# Mutations in a minibinder against alkaline shock protein 23

The target was alkaline shock protein 23.

Target sequence: MVNNHNTNLEKQYNDQIGVNSKEQDNTPKFENSLSFDDSVIEKISGIAAREVKGILDMKGGFTSRFGNDSVTKGVSVDVGEKQAIVDLKVILEYGQSAPAIFDKVTRLVTEQVRHMTGLDVVEVNMHVSDVMSEKEYLQQKTKDTSNSELQ

Starting minibinder sequence: GNEEIARRLAEAFLKNMYSKDFAKALEDAAKELLGKAEPKVRELLQKIINAGNNENDILIYARLIRRQIAPSISEEARKLLDDALEAFRELRKQ

Backbone model:
């Protein structure tokens, strides 16, 4: 009984009736299980966020255990038993409505995570790290690609 | 008020993050705070109490409390709580 239900009231009740019901608590119940690494939720969230027009890119700065995975760049999550929180760092296109993009990102991330994993996203935090024109971003991206190829 | 809630939660996380009794300590702190909390925060504190040993759920509910109270607490209390929650989050990801 120790690791099943987690309320103190239920524990106190069980203590009052002495030894827990033997029929309820004799052996662990074998059930099928489904679980996800945090990185799966990060990847789903990152892919979903990037599909929203007006987001040019994601900005690193959240620690990523997978190094060069650009899809999880700028994404961090907290994943509980049935719910999650998603934190995003984004670069927006100049002239776009940040509140409108935030609404679309929140809805899409929440929908995709729920659909693919069953987790309820209870909070999406979107931090706008920078705003660039598309021209400025493409110039920066071309410069970054050249540096990466030199390695 | 909310300032006390922020500081007490931060303290509970920082003092207990390496303890196998972490969940019980957070439950006790949340119970202490129930009478001091507005209804929305009280609901979230009750979720911490009901989370049992699920430390990720405890963290999630504490982050939701932090968001709820942030407009009404000092910058110092906000930073203290943020730092405590992030330290715990980093510990769990090792």
């Amino acid at each position: 009984m120790v690791n099943n239900h987690n309320t103190n009231l239920e524990k106190q009740y069980n203590d009052q009736i002495g030894v827990n019901s033997k029929e309820q608590d004799n052996t662990p119940k074998f059930e099928n299980s489904l679980s996800f690494d945090d990185s799966v939720i990060e990847k789903i969230s990152g892919i979903a966020a990037r599909e929203v027009k007006g987001i040019l890119d994601m900005k690193g700065g959240f620690t990523s255990r997978f190094g060069n995975d650009s899809v999880t760049k700028g994404v961090s999550v907290d994943v509980g038993e049935k719910q999650a929180i998603v934190d995003l760092k984004v670069i927006l296109e100049y002239g776009q409505s940040a509140p409108a993009i935030f609404d679309k990102v929140t809805r899409l991330v929440t929908e995709q995570v729920r659909h693919m994993t069953g987790l309820d996203v209870v909070e999406v935090n979107m931090h706008v790290s920078d705003v660039m024109s598309e021209k400025e971003y493409l110039q920066q991206k071309t410069k970054d690609t050249s540096n990466s190829e030199l390695q | 008020g909310n300032e006390e809630i922020a500081r007490r939660l931060a303290e509970a996380f920082l003092k207990n993050m390496y303890s196998k009794d972490f969940a019980k300590a957070l439950e006790d702190a949340a119970k202490e705070l129930l009478g001091k909390a507005e209804p929305k925060v009280r609901e979230l504190l009750q979720k911490i109490i009901n989370a049992g040993n699920n430390e990720n759920d405890i963290l999630i509910y504490a982050r939701l409390i932090r968001r709820q109270i942030a407009p009404s607490i000092s910058e110092e209390a906000r930073k203290l709580l943020d730092d405590a929650l992030e330290a715990f989050r980093e510990l769990r990801k090792q």

All structures and changes in binding described here were computed, not measured.

(1) The first variant changed Asn53 to His and Arg63 to Phe in the starting binder, the initial template (the best design so far). Asn53, in a loop, had no stable target contact, whereas Arg63, on helix 4, formed salt bridges with target Asp78 and Asp87 and rested against Ile85. The pair was predicted to weaken binding and was discarded. No reliable bound arrangement emerged. Losing the positive charge beside the aspartates was a plausible cause, although the mutations were not tested separately.

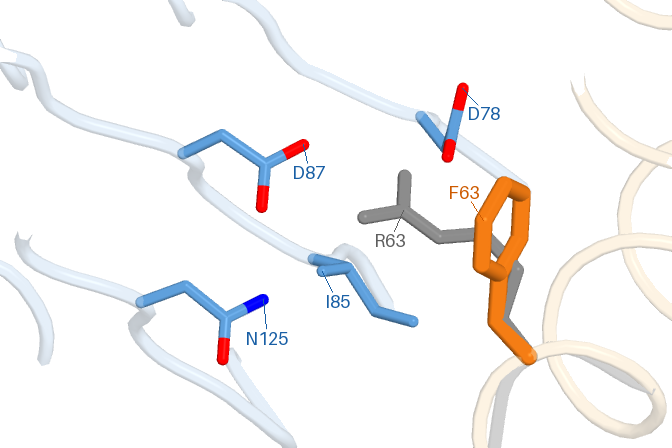
Arg63 to Phe, overlaid on the template's pose, with the old side chain gray, the new one orange, and target Asp78, Ile85, Asp87 and Asn125 blue. Each close-up shows one of several predicted models, with close polar atoms joined by dashes; a bond that most other predictions lack is treated as absent in the text.

(2) The mutation Asn50 to Asp altered a helix 3 residue that made no persistent contact with the target. Computed binding was essentially unchanged, and the template was retained. The aspartate likewise found no partner. Elsewhere, binder Tyr61 gained a hydrogen bond to target Gln83, without evident benefit.

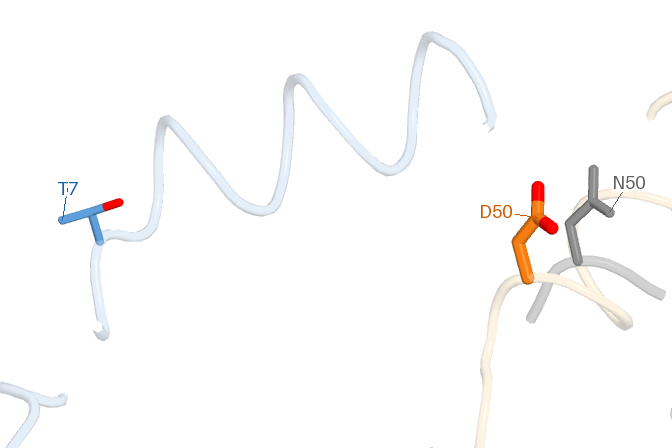
Asn50 to Asp, shown with target Thr7.

(3) Ile60 to His replaced a helix 4 side chain that nestled against target Asp78, Val79, Gln83 and Ile85, all in strands. The calculation disfavored this variant and could not place it on the target with confidence. A flat, polar ring probably suited this patch less well than a branched hydrocarbon.

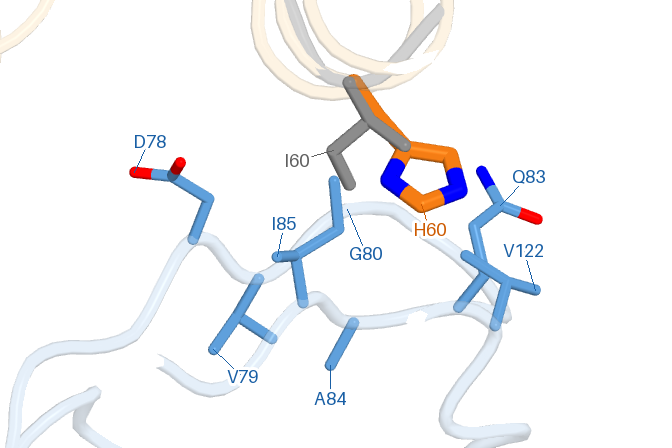
Ile60 to His, overlaid on the template's pose, among target residues including Asp78, Val79, Gln83 and Ile85.

(4) Ile60 to Asp was combined with Tyr61 to Val. The isoleucine occupied the same strand patch, while its helix 4 neighbor only grazed target Gln83. Computed binding went down, and neither mutation was kept. The complex was poorly defined, but a carboxylate at position 60 would presumably have been costly to bury and repelled by target Asp78. The valine's share of the loss was unknown.

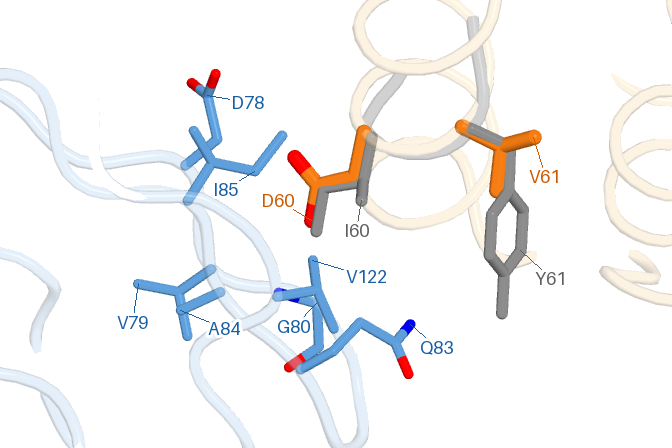
Ile60 to Asp and Tyr61 to Val, overlaid on the template's pose, with target residues including Asp78, Val79, Gln83 and Ile85.

(5) The next variant carried Ile49 to Val and Leu64 to Lys. Ile49, on helix 3, had no regular target partner, and Leu64, on helix 4, leaned against Val122 in a target loop. Together the mutations were predicted to weaken binding, and both were dropped. No dependable pose was obtained. A charged lysine may have been a poor match for the nonpolar target valine, though an effect of Val49 could not be excluded.

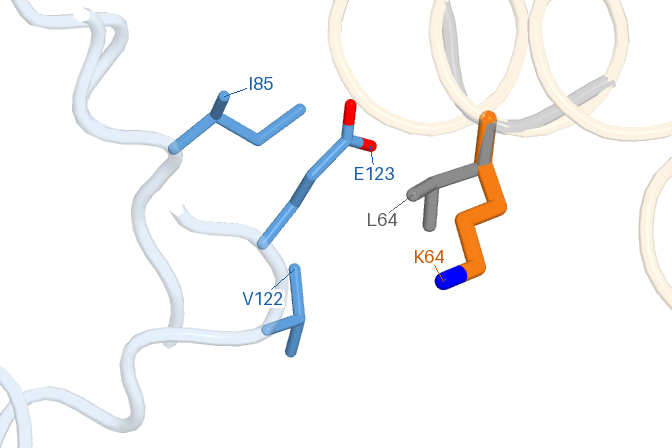
Leu64 to Lys, overlaid on the template's pose, with target Ile85, Val122 and Glu123.

(6) Leu64 to Gly, made alone, removed the side chain that met target Val122. Computed binding fell, so leucine stayed. The binder's placement was uncertain. Taken with the lysine variant, this suggested a need for nonpolar bulk here, although glycine might also have loosened the helix.

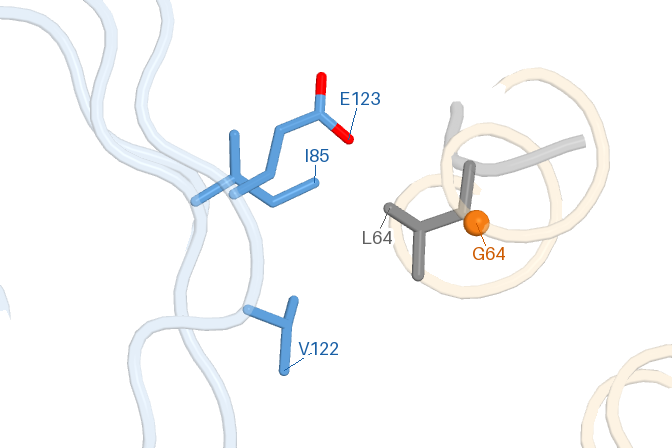
Leu64 to Gly, with target Ile85, Val122 and Glu123.

(7) On helix 5, Arg89 to Met replaced a residue that hydrogen-bonded to target Ser76 and lay against Asp78, forming a salt bridge with it. The mutation was disfavored by the calculation, which gave no trustworthy complex. Methionine offered length without charge or a side-chain hydrogen-bond donor, so the arginine's polar tip was probably what mattered.

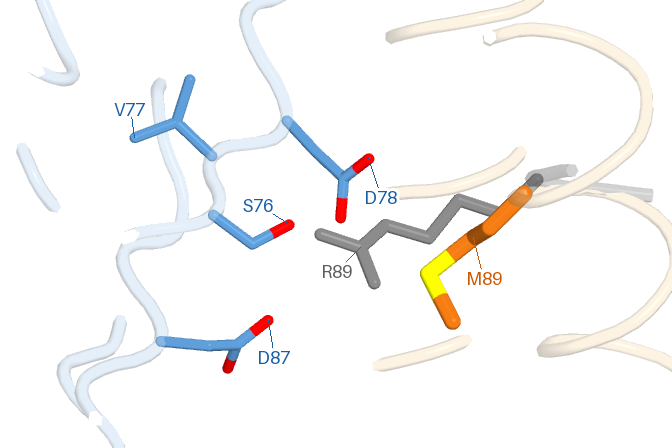
Arg89 to Met, with target Ser76, Val77, Asp78 and Asp87.

(8) Arg67 to Tyr changed a helix 4 residue that only brushed target Val122 and Glu123. It was predicted to weaken binding and was not adopted. The new contacts could not be established. Such light original contacts hardly explained the loss, but a rigid aromatic ring may have been difficult to accommodate.

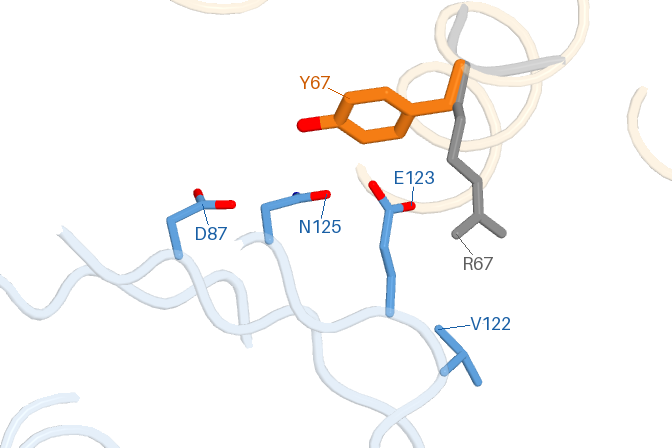
Arg67 to Tyr, overlaid on the template's pose, with target Asp87, Val122, Glu123 and Asn125.

(9) Ile60 to Ala was paired with Gln94 to Ser. Ile60 sat on the target strands around Val79 and Ile85, while the terminal Gln94 had no lasting target contact. Computed binding declined, leaving the template unchanged. No convincing pose was found. Alanine was probably too small to fill the isoleucine's place, in keeping with the other variants at position 60, though its effect was not isolated.

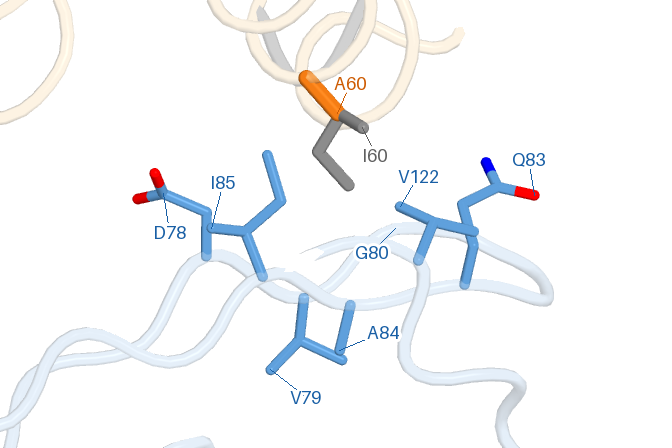
Ile60 to Ala, overlaid on the template's pose, with target residues including Asp78, Val79, Gln83 and Ile85.

(10) Leu59 to Glu altered a helix 4 residue in marginal contact with target Asp78. The calculation disfavored the change and left the binding geometry unresolved. Repulsion from Asp78 was a reasonable explanation, as was the loss of the leucine's nonpolar surface.

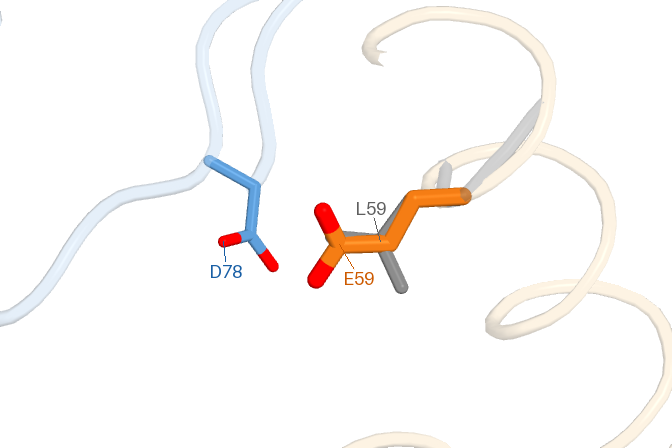
Leu59 to Glu, overlaid on the template's pose, with target Asp78.

(11) Glu55 to Lys and Tyr61 to Asn were introduced together on helix 4. Glu55 had no consistent target contact, and Tyr61 lightly touched target Gln83. This variant was predicted to strengthen binding and became the template. Lys55 also lacked a steady partner, and Asn61 still only skimmed Gln83, so their contacts did not explain the gain. A more positive binder may have complemented the acidic site, but neither mutation could be credited alone.

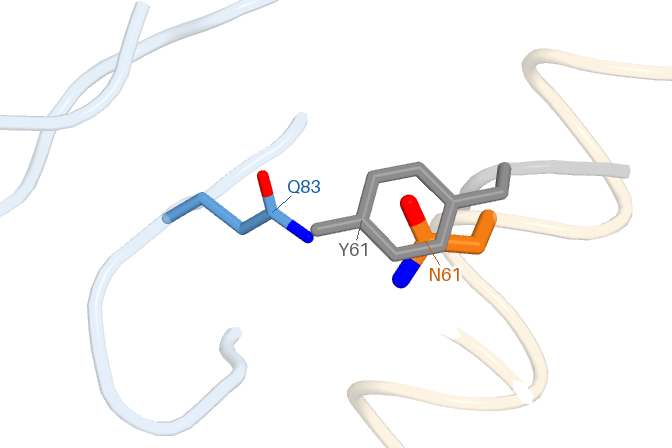
Tyr61 to Asn, with target Gln83.

(12) Leu59 to Ala and Arg67 to Ala were made in the new template. Here Leu59 grazed target Asp78, while Arg67 lay against target Glu123 and formed a salt bridge with it. Computed binding dropped sharply, and the pair was rejected. The variant could not be positioned reliably. Shortening both side chains may have removed too much contact along helix 4, though either mutation could have dominated.

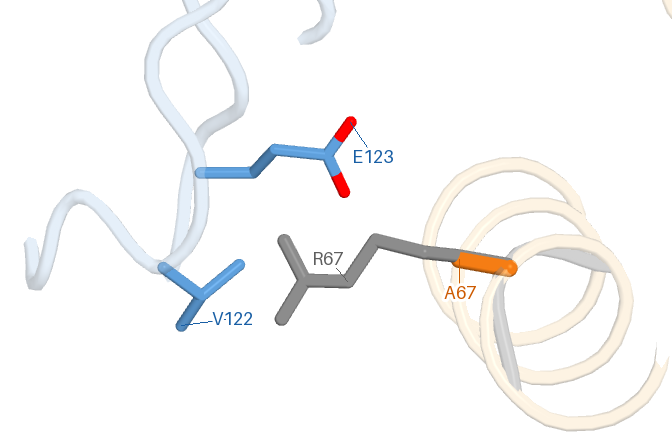
Arg67 to Ala, overlaid on the template's pose, with target Val122 and Glu123.

(13) Arg67 to Ser, on its own, replaced the same arginine that paired with target Glu123. The calculation strongly favored it, and Ser67 joined Lys55 and Asn61 in the template. Serine hydrogen-bonded to Glu123 in place of the salt bridge, while binder Lys93 lost its salt bridge with target Asp38. A small hydrogen-bond donor apparently fitted better than bulky arginine or tyrosine. The preceding variant might therefore have suffered from alanine's lack of a hydroxyl, from losing Leu59, or from both.

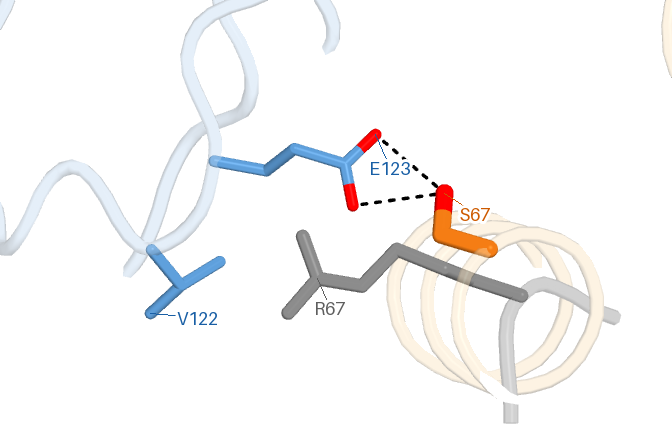
Arg67 to Ser, with target Val122 and Glu123.

(14) Pro71 to Asp changed a binder loop residue with no sustained target contact. Predicted binding stayed about level, and proline was kept. The aspartate did not engage the target either, probably because this position lay outside the interface.

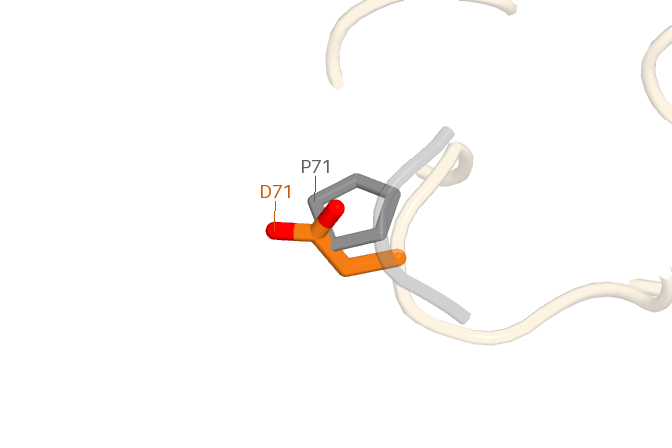
Pro71 to Asp, with no target residue near enough to be drawn.

(15) Asn56 to Ile was combined with Arg63 to Lys, both on helix 4. Asn56 rested on target Val79 and hydrogen-bonded to its backbone, while Arg63 bridged target Asp78 and Asp87 and lay against Ile85. The variant was predicted to weaken binding greatly and was set aside. Ile56 contacted target Val79 and Gly80 but lacked the hydrogen bond. Lys63 kept the Asp78 and Ile85 contacts but not the bridge to Asp87, and binder Asp57 no longer pressed against Gly80. The lost polar interactions probably contributed, since lysine's compact charged group spans partners less readily than arginine's and isoleucine's side chain cannot hydrogen-bond, but their effects were not separable.

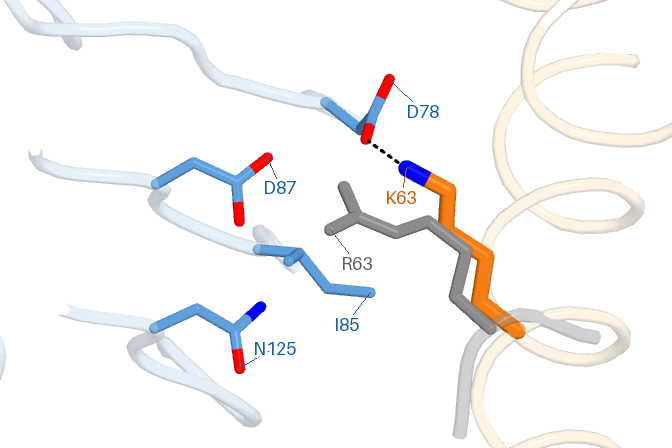
Arg63 to Lys, with target Asp78, Ile85, Asp87 and Asn125.

(16) Asn56 to His changed only the residue that sat against target Val79 and bonded to its backbone. Computed binding went down steeply, and asparagine was retained. Histidine preserved the hydrogen bond but not the close packing with Val79, and binder Asp57 again lost its contact with target Gly80. A new salt bridge from binder Arg92 to target Asp78 did not compensate. Both replacements at position 56 suggested that asparagine's compact, polar shape let this end of the helix sit snugly on the target.

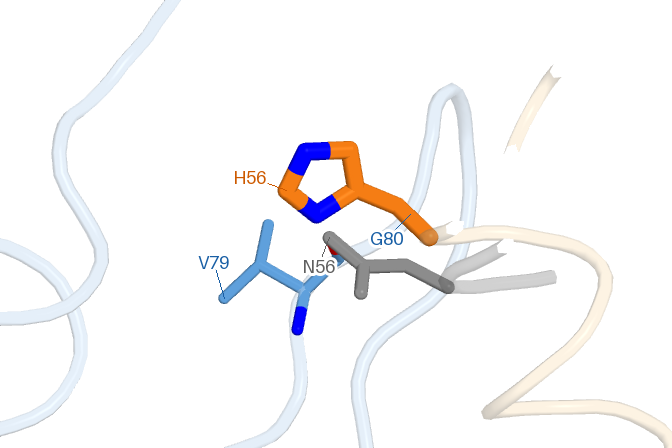
Asn56 to His, with target Val79 and Gly80.

The best design was variant 13, which carried Glu55 to Lys, Tyr61 to Asn and Arg67 to Ser. Its interface was confidently modelled, and its predicted binding was far stronger than that of the starting design.

Final sequence: GNEEIARRLAEAFLKNMYSKDFAKALEDAAKELLGKAEPKVRELLQKIINAGNNKNDILINARLIRSQIAPSISEEARKLLDDALEAFRELRKQ

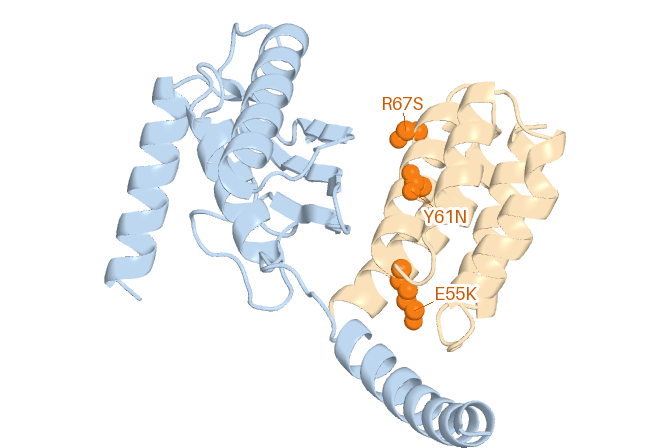
The final complex, with the target pale blue, the binder pale orange and the side chains that differ from the start as orange spheres.

Overall, the predictions favored a binder that laid helix 4 against the target's acidic strands, with support from helix 5. Aliphatic side chains suited the center: Ile60 against target Asp78, Val79, Gln83 and Ile85, Leu64 against Val122 and Glu123, and Leu59 against Asp78. Arginine was preferred at binder positions 63 and 89, each pairing with target Asp78 and Asp87, although position 63 was only ever changed alongside another. Compact polar residues suited the ends, with Asn56 bonding to the backbone of target Val79 and Ser67 to target Glu123. Binder Asp57 hydrogen-bonded to target Glu81 and Gln83, and binder Lys93 to target Ser76 and Val77, but neither was varied. Lys55 and Asn61 were favored as a pair, for reasons the contacts left unclear.

The calculations disfavored variants that put small, polar or charged residues at binder positions 59, 60 or 64, replaced the arginines at 63 or 89, or placed bulky side chains at 56 or 67. An added salt bridge did not by itself ensure stronger predicted binding, and a close fit appeared to matter more.